Sequence changes in a minibinder directed at a universal stress protein

The site examined on this universal stress protein from Gammaproteobacteria posed a mixed chemical problem. It combined a β-strand whose backbone offered hydrogen bonds, a helical face where nonpolar side chains lay among charged ones, and an acidic N-terminal segment. A binder had to cover the nonpolar surface while leaving the polar groups with partners or access to water.

Target sequence: MSESDDLPPLLLCLDLEAGSRELACEAARYAARCHMPVRVVHVLQSPLDRRDRAGRLERLQALCHKLLPEVPETHIHLEEGVPEECIVAVAEHYSTGPILLGRRRRQTVERIYVGSTTSAVISLAQRPVLVIPLPVDHP

Starting binder, 65 residues: MAERFKLKPGHISIHPPPEEVPEGEEVILVRSVEELREVLREVPEEGEGRYYSLSSELKKRLRAR

Predicted complex (target, then binder):
Amino acid sequence: MSESDDLPPLLLCLDLEAGSRELACEAARYAARCHMPVRVVHVLQSPLDRRDRAGRLERLQALCHKLLPEVPETHIHLEEGVPEECIVAVAEHYSTGPILLGRRRRQTVERIYVGSTTSAVISLAQRPVLVIPLPVDHP
Amino acid sequence: MAERFKLKPGHISIHPPPEEVPEGEEVILVRSVEELREVLREVPEEGEGRYYSLSSELKKRLRAR
């Protein structure tokens, strides 16, 4: 067996907003075609989200159960804090491979919605960052 | 983008946001799953950025059943 040819886990970053299901499907397709495990991270950024940690976890787990059924619950991570810091910390702690992020554009110029999170993760990750355009995205 | 910070960690991005690609840098086209796996295995070199895009054919293959 060529375990050395296996890639480390793809780290899927979900914000549980519009487009998250599409991103999870893309992650599943990339992982299947490239033969890599998946880990998932969601970051509770706002005080409102943190007050409903259990509800957010339940939604995250339900999405993963439906769209990423082979990902064990031990590979689904819920963090609190600044998204880019949490994402990179999870990637380093679990020695993941590439980080997968979604990119949304609202109905305006494309650069407005490539937020500081994507830029910061690209700069800090020390591993490949795959950016997937989500519905209504334009390059 | 200035490259004055040679101590900065390197980075590798696939489908980077346009503003993350410095003026004049080339975006390298990835045409196969095998090439994609090689890119996904890369470790960034300090102070360097590499930028990739997936070909239309590869994107179709990744989504096809």

All structures and outcomes were computed rather than measured, with the effect of each change inferred from a prediction of the interface.

In the starting model, the binder's first strand paired with target Val129 and Val131 through the backbones of Ile12 and Ile14. Its first helix lay against target Leu7, Tyr30, Cys34 and Pro98, and its C-terminal end reached target Glu26, Arg29 and Arg33. Each variant was made from, and compared with, the best design so far, termed the reference. All mutations were in the binder.

The first mutation was Leu36 to Ala, in the first helix, where leucine rested against target Tyr30 and Cys34. It was predicted to be strongly deleterious, and the variant could not be placed on the target with confidence. A methyl group was probably too short to cover the surface that leucine had buried.

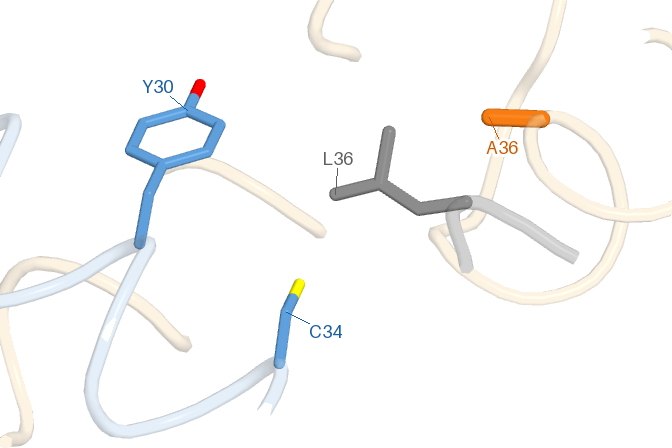
Leu36 to Ala beside target Tyr30 and Cys34, with the old side chain gray, the new one orange and target residues blue, as in all close-ups. In every panel, a dashed line is a polar contact in that particular model; only those that persist from model to model count as bonds in the text.

Ala64 to Val altered the C-terminal loop, where alanine made a backbone hydrogen bond to target Arg33. The variant was expected to be a much stronger binder and became the reference. Val64 nestled against target Glu26, Arg29 and Tyr30, while the backbones of binder Arg63 and Arg65 gained hydrogen bonds to target Arg29 and Glu26, respectively. The branched side chain likely seated the tail by covering the aromatic ring and the aliphatic parts of the charged residues.

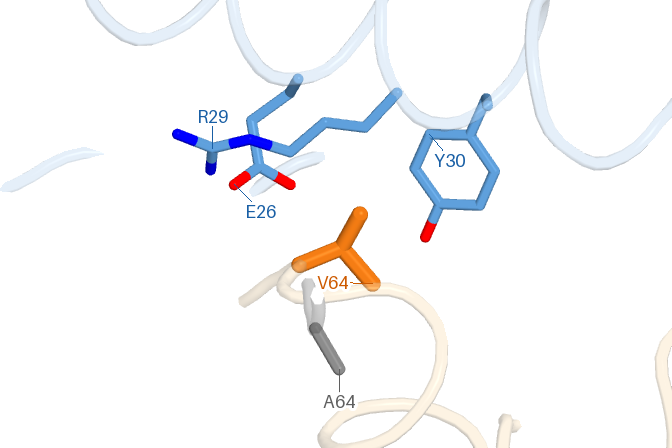
Ala64 to Val with target Glu26, Arg29 and Tyr30.

Arg61 to Ala changed a residue in the second helix that hydrogen-bonded through its backbone to target Arg33 and also held a like charge close to it. This variant scored far below the reference. Ala61 kept the backbone bond and removed the charge pairing, so local contacts did not explain the result. Farther away, binder His15 and Glu20 lost their hydrogen bonds to target Val131 and Ser119, although Glu20 gained a salt bridge with target Arg103.

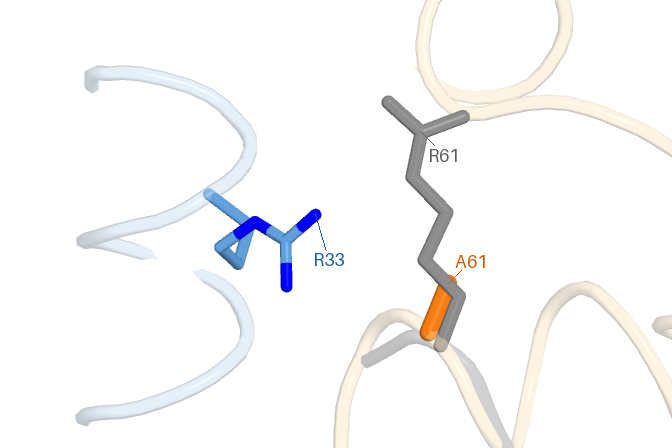
Arg61 to Ala with target Arg33.

One variant combined Glu20 to Gln, Leu36 to Gln and Arg41 to Leu. The loop residue Glu20 had hydrogen-bonded to target Ser119, Leu36 had covered target Tyr30 and Cys34, and the helical Arg41 had bonded to the backbone of target Asp5 beside Leu7. The set was expected to hurt badly, and no reliable binding mode emerged. A polar amide on a nonpolar patch and the loss of arginine's hydrogen-bond donors were plausible but inseparable causes.

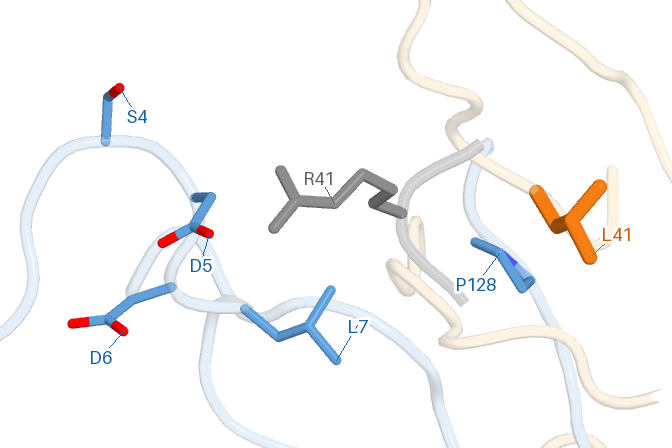
Arg41 to Leu near target Ser4, Asp5, Asp6, Leu7 and Pro128.

His11 to Ile, Pro18 to Tyr and Arg65 to Asp were introduced together. His11, in the first strand, lay against target Ile122, Pro18 grazed target Arg103, and the terminal Arg65 contacted target Glu26 and Pro133. The result was a far poorer predicted binder with an uncertain placement. Aspartate may have been repelled by target Glu26, though its effect was not isolated.

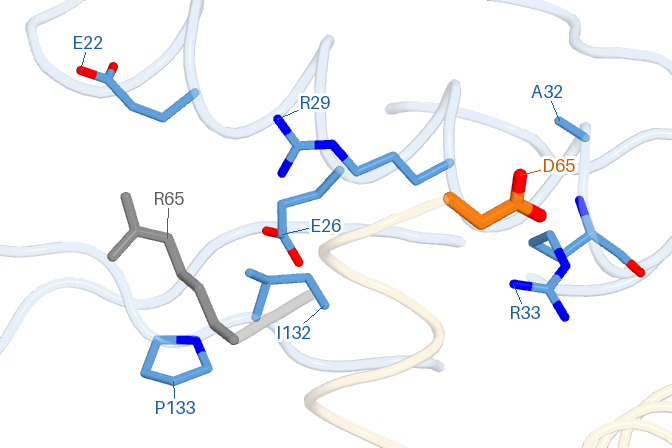
Arg65 to Asp near target Glu26, Arg29, Arg33 and Pro133.

Arg61 to Leu placed a nonpolar side chain at the position whose backbone bonded to target Arg33. It was predicted to be highly deleterious. The binder adopted a different pose, in which Leu61 had no consistent partner. As with alanine, removing the like charge was not sufficient for a gain, and the contacts gave no clear cause.

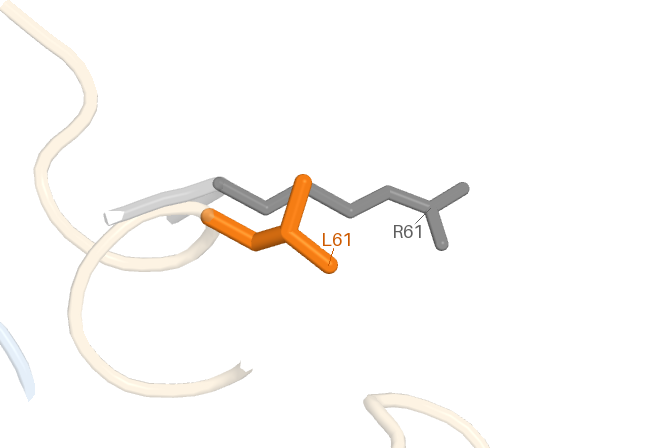
Arg61 to Leu, with no target residue close enough to be drawn.

Pro17 to Asn affected the loop after the first strand, where proline touched target Arg103 and Thr118. The variant scored far below the reference. It docked differently, and Asn17 made no persistent contact. Proline restricts backbone motion, so a looser loop may have been costly in this particular sequence background.

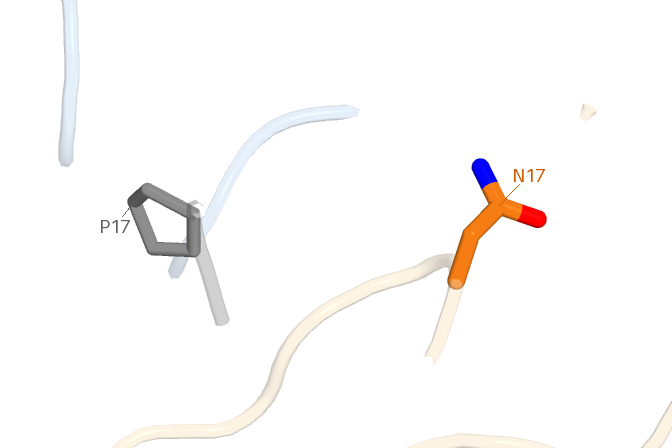
Pro17 to Asn, with no target residue in drawing range.

Pro18 to Asp, Arg61 to Pro and Leu62 to Phe were tested as a group. Pro18 had brushed target Arg103, Arg61 had bonded to target Arg33, and Leu62, in the second helix, had leaned on target Tyr30 and Arg33. A much weaker binder was expected, and the prediction settled on no trustworthy arrangement. Proline could have distorted the helix, or phenylalanine could have crowded the tyrosine.

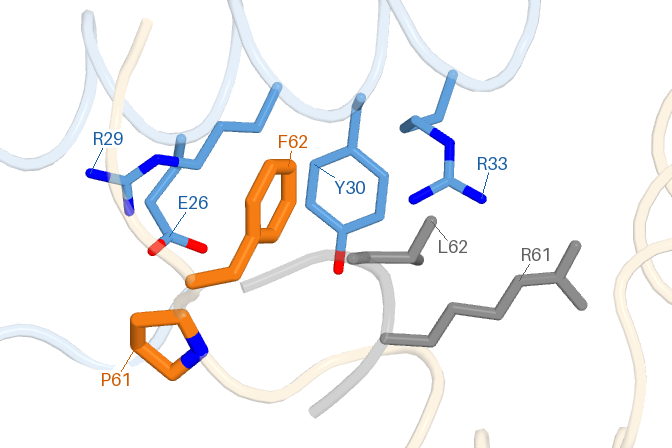
Leu62 to Phe and Arg61 to Pro near target Glu26, Arg29, Tyr30 and Arg33.

His15 to Met replaced a strand residue that lay against target Val131 and hydrogen-bonded to its backbone. The mutation was expected to hurt greatly. In an altered pose, Met15 only skimmed target Ile122, Arg127 and Pro128. The flexible thioether presumably substituted poorly for a flat, polar ring at the edge of the strand pairing.

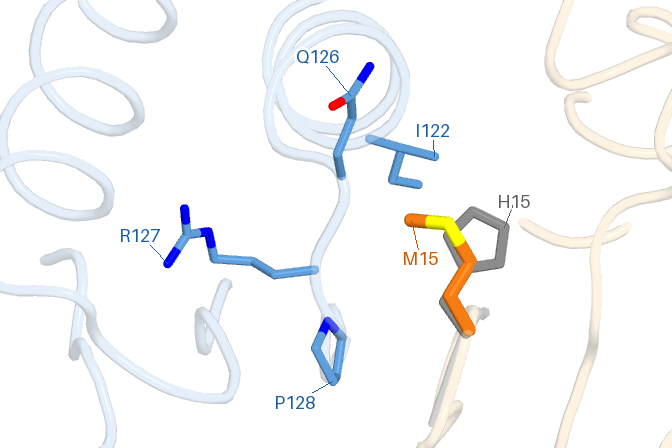
His15 to Met with target Ile122, Gln126, Arg127 and Pro128.

Arg37 to Lys retained the charge of a first-helix residue that contacted target Leu7 and Cys34 and hydrogen-bonded to the backbones of target Asp5 and Cys34. This variant was a poorer predicted binder. The pose changed, and Lys37 found no stable partner. Charge alone appeared insufficient, probably because arginine's broad guanidinium group can bridge separate carbonyls more readily than an amine.

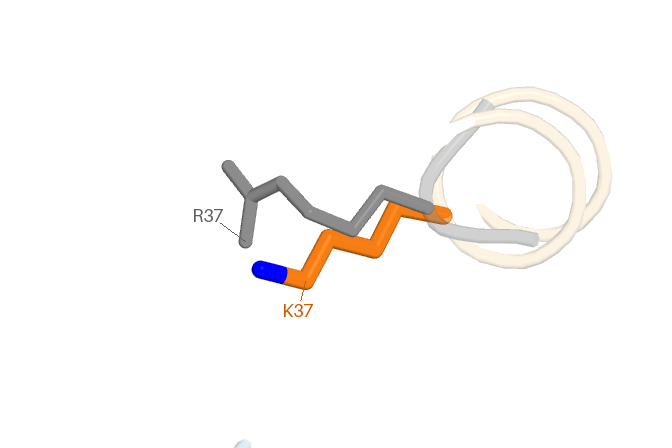
Arg37 to Lys, with no target residue near enough to be shown.

Leu36 to Glu put a carboxylate at the helix position facing target Tyr30 and Cys34. It was predicted to be severely deleterious, and the binder's location became uncertain. Burying a charge against this largely nonpolar surface would likely cost hydration with little in return.

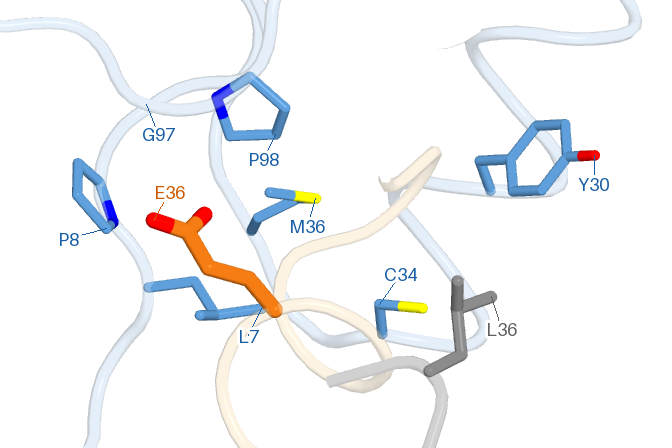
Leu36 to Glu near target Leu7, Tyr30, Cys34, Met36 and Pro98.

Another variant carried Glu19 to Lys, Arg61 to Gln and Leu62 to Ile. The loop residue Glu19 had formed a salt bridge with target Arg103, Arg61 had bonded to target Arg33, and Leu62 had contacted target Tyr30 and Arg33. It scored far below the reference. In the rearranged complex, Lys19 grazed target Leu7, Gln61 had no regular contact, and Ile62 met target Ser119 and Ser123. Charge reversal or β-branching in the helix might have contributed.

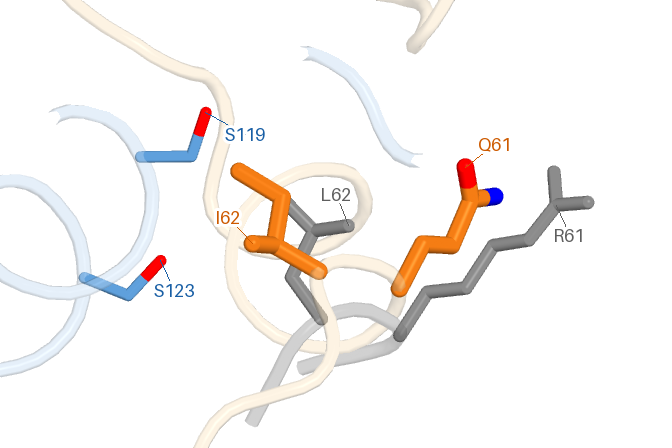
Leu62 to Ile and Arg61 to Gln with target Ser119 and Ser123.

His15 to Leu, Leu40 to Gln and Arg61 to Met were combined. His15 and Arg61 had bonded to target Val131 and Arg33, respectively, while Leu40, in the first helix, sat among target Leu7, Cys34, Met36 and Pro98. The variant was expected to be a far weaker binder, and no dependable pose was found. Glutamine seemed ill suited to that hydrophobic cluster, but other substitutions at both remaining positions had also fared poorly alone.

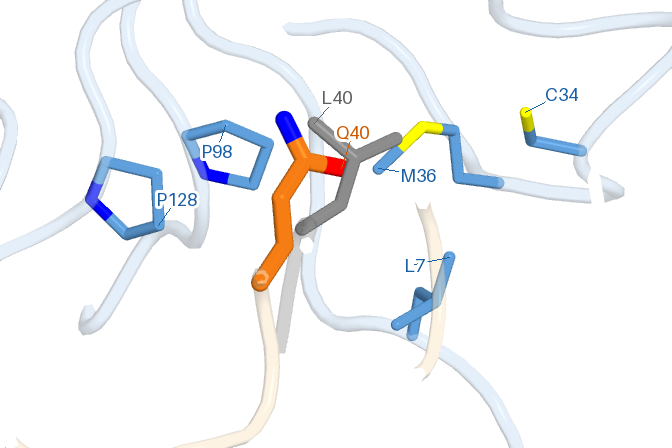
Leu40 to Gln among target Leu7, Cys34, Met36, Pro98 and Pro128.

Glu20 to Lys, Pro44 to Val and Val64 to Ile all lay in loops. Glu20 had bonded to target Ser119, Pro44 had rested on target Gln126 and Arg127, and Val64 had covered target Glu26, Arg29 and Tyr30. Together they were expected to hurt substantially. The binder was repositioned, leaving Lys20 and Ile64 without lasting contacts and Val44 just reaching target Pro133. The contacts did not reveal which mutation was responsible.

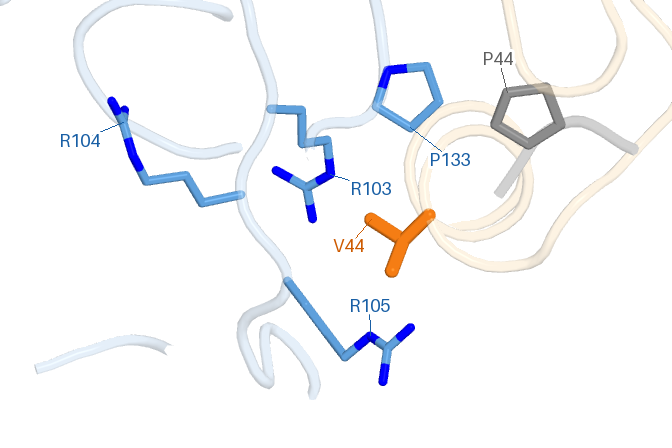
Pro44 to Val with target Arg103, Arg104, Arg105 and Pro133.

Leu36 to Met kept a nonpolar side chain of similar volume at the position touching target Tyr30 and Cys34. The variant was a much poorer predicted binder. It took up another pose, with Met36 against target Ile122. Taken with the alanine and glutamate results, this suggested that leucine's branched shape mattered in addition to its hydrophobicity.

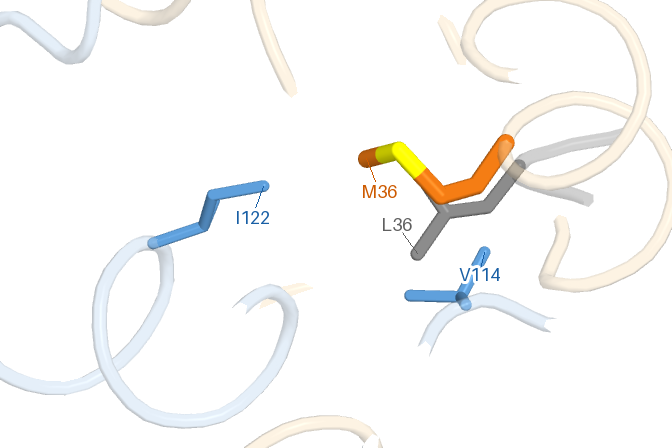
Leu36 to Met with target Val114 and Ile122.

Glu42 to Asp shortened a loop residue that had only marginal contact with target Pro128. It was predicted to be strongly deleterious. The pose shifted, Asp42 made no steady contact, and binder Ser13, His15 and Glu20 lost interactions with target Ile122, Val131 and Ser119, respectively. The slight original contact did not account for so large an effect.

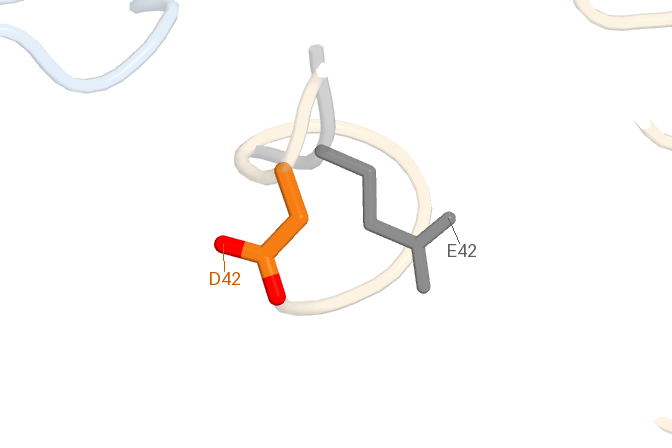
Glu42 to Asp, with no target residue close enough to appear.

Pro17 to Asn, Leu54 to Ile and Arg61 to Ala were made together. Pro17 had touched target Arg103 and Thr118, Leu54 in the third strand had contacted target Tyr30, and Arg61 had bonded to target Arg33. The combination was predicted to be strongly beneficial, and the variant became the reference, retaining Val64. Asn17 and Ile54 lightly touched target Pro133 and Tyr30, respectively, and Ala61 kept its backbone bond. Binder Pro16 gained packing against target Leu130 and Pro133, while His15, Glu19 and Glu20 lost polar interactions.

Reseating of the loop may have outweighed those losses. Because Asn17 and Ala61 had each scored far below the previous reference alone, their effects evidently depended on context. Ile54 was never tested separately, so no single mutation could be credited.

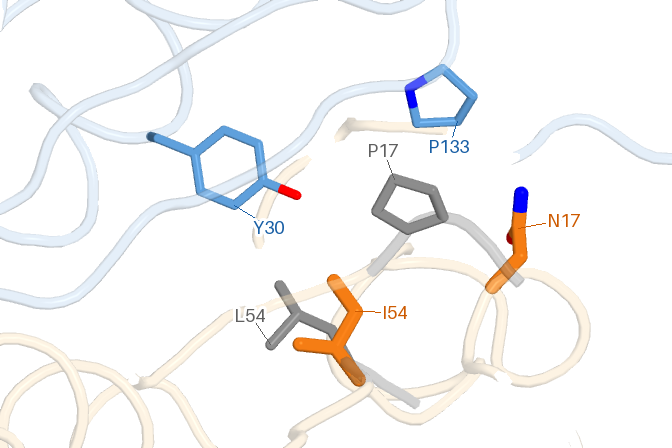
Pro17 to Asn and Leu54 to Ile with target Tyr30 and Pro133.

Glu20 to Gln, Pro22 to Gln and Leu36 to Lys were applied to this reference. The loop residues Glu20 and Pro22 had only brushed target Pro133 and Arg111, respectively, whereas Leu36 still covered target Tyr30 and Cys34. A far weaker binder was expected, with no confidently modelled placement. Lysine at the nonpolar contact was the likeliest cause given the single mutations there, although it was not isolated.

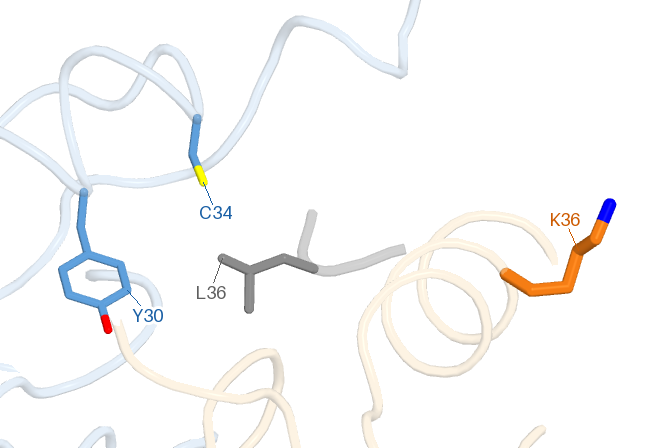
Leu36 to Lys beside target Tyr30 and Cys34.

Ile12 to Val, Pro16 to Glu and Arg63 to Leu were also combined. Ile12 had touched target Pro128 and paired with target Val129, Pro16 had lain against target Leu130, Ile132 and Pro133, and the backbone of Arg63 had bonded to target Arg29. The variant scored below the reference. Val12 preserved the strand contacts, and Leu63 leaned on target Arg29. Glu16 gained hydrogen bonds to target Tyr30 and Val131 but approached target Glu26, while binder Val64 lost its packing. Repulsion and an unseated tail may have outweighed the new bonds.

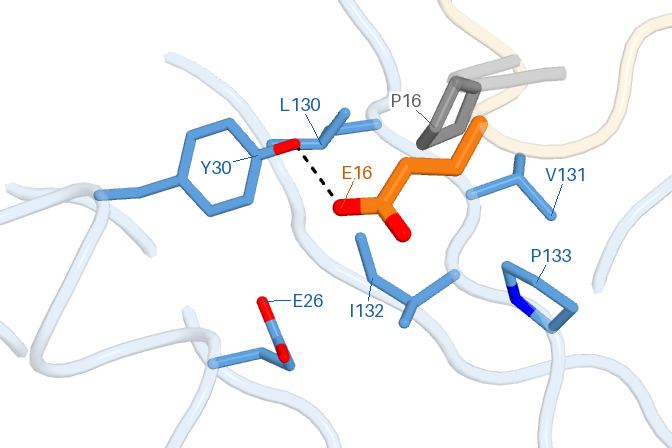
Pro16 to Glu with target Glu26, Tyr30, Leu130, Val131, Ile132 and Pro133.

The best design overall carried Pro17 to Asn, Leu54 to Ile, Arg61 to Ala and Ala64 to Val. It was a far better predicted binder than the starting sequence, and its interface was modelled with confidence.

Final binder: MAERFKLKPGHISIHPNPEEVPEGEEVILVRSVEELREVLREVPEEGEGRYYSISSELKKALRVR

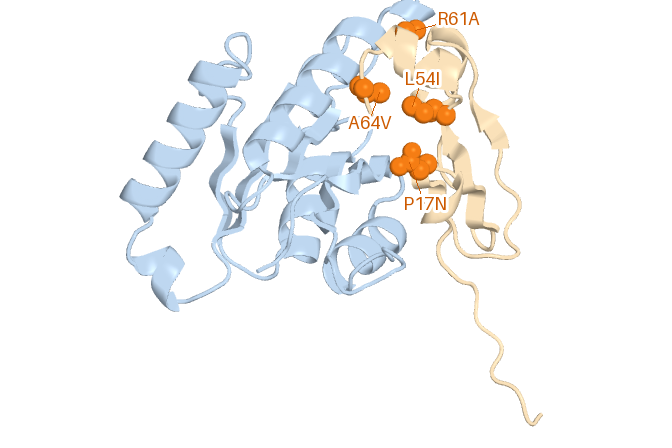
The whole final complex, with the target pale blue, the binder pale orange and side chains differing from the start as orange spheres.

The predictions favored a binder that paired a strand with the target and fitted nonpolar side chains to its helical face. Binder Ile12 and Ile14 supplied backbone bonds to target Val129 and Val131, followed by histidine at position 15 and proline at 16 against target Leu130, Ile132 and Pro133. Leucine was preferred at binder position 36, over target Tyr30 and Cys34, and valine over alanine at 64, against target Glu26, Arg29 and Tyr30. Binder Leu40 and Leu62 extended this packing, although neither was varied alone. Arginine was favored over lysine at position 37 for bonding to the target backbone, while binder Arg41 reached the backbone of target Glu3 and Arg65 formed a salt bridge with target Glu26.

The predictions disfavored small, charged or unbranched replacements for binder Leu36 and, less conclusively, polar residues at position 40 and acidic ones near target Glu26. Even conservative changes, such as Glu42 to Asp, could be costly. Asn17 and Ala61 were favored only as a set with Ile54, which argued against adopting either alone.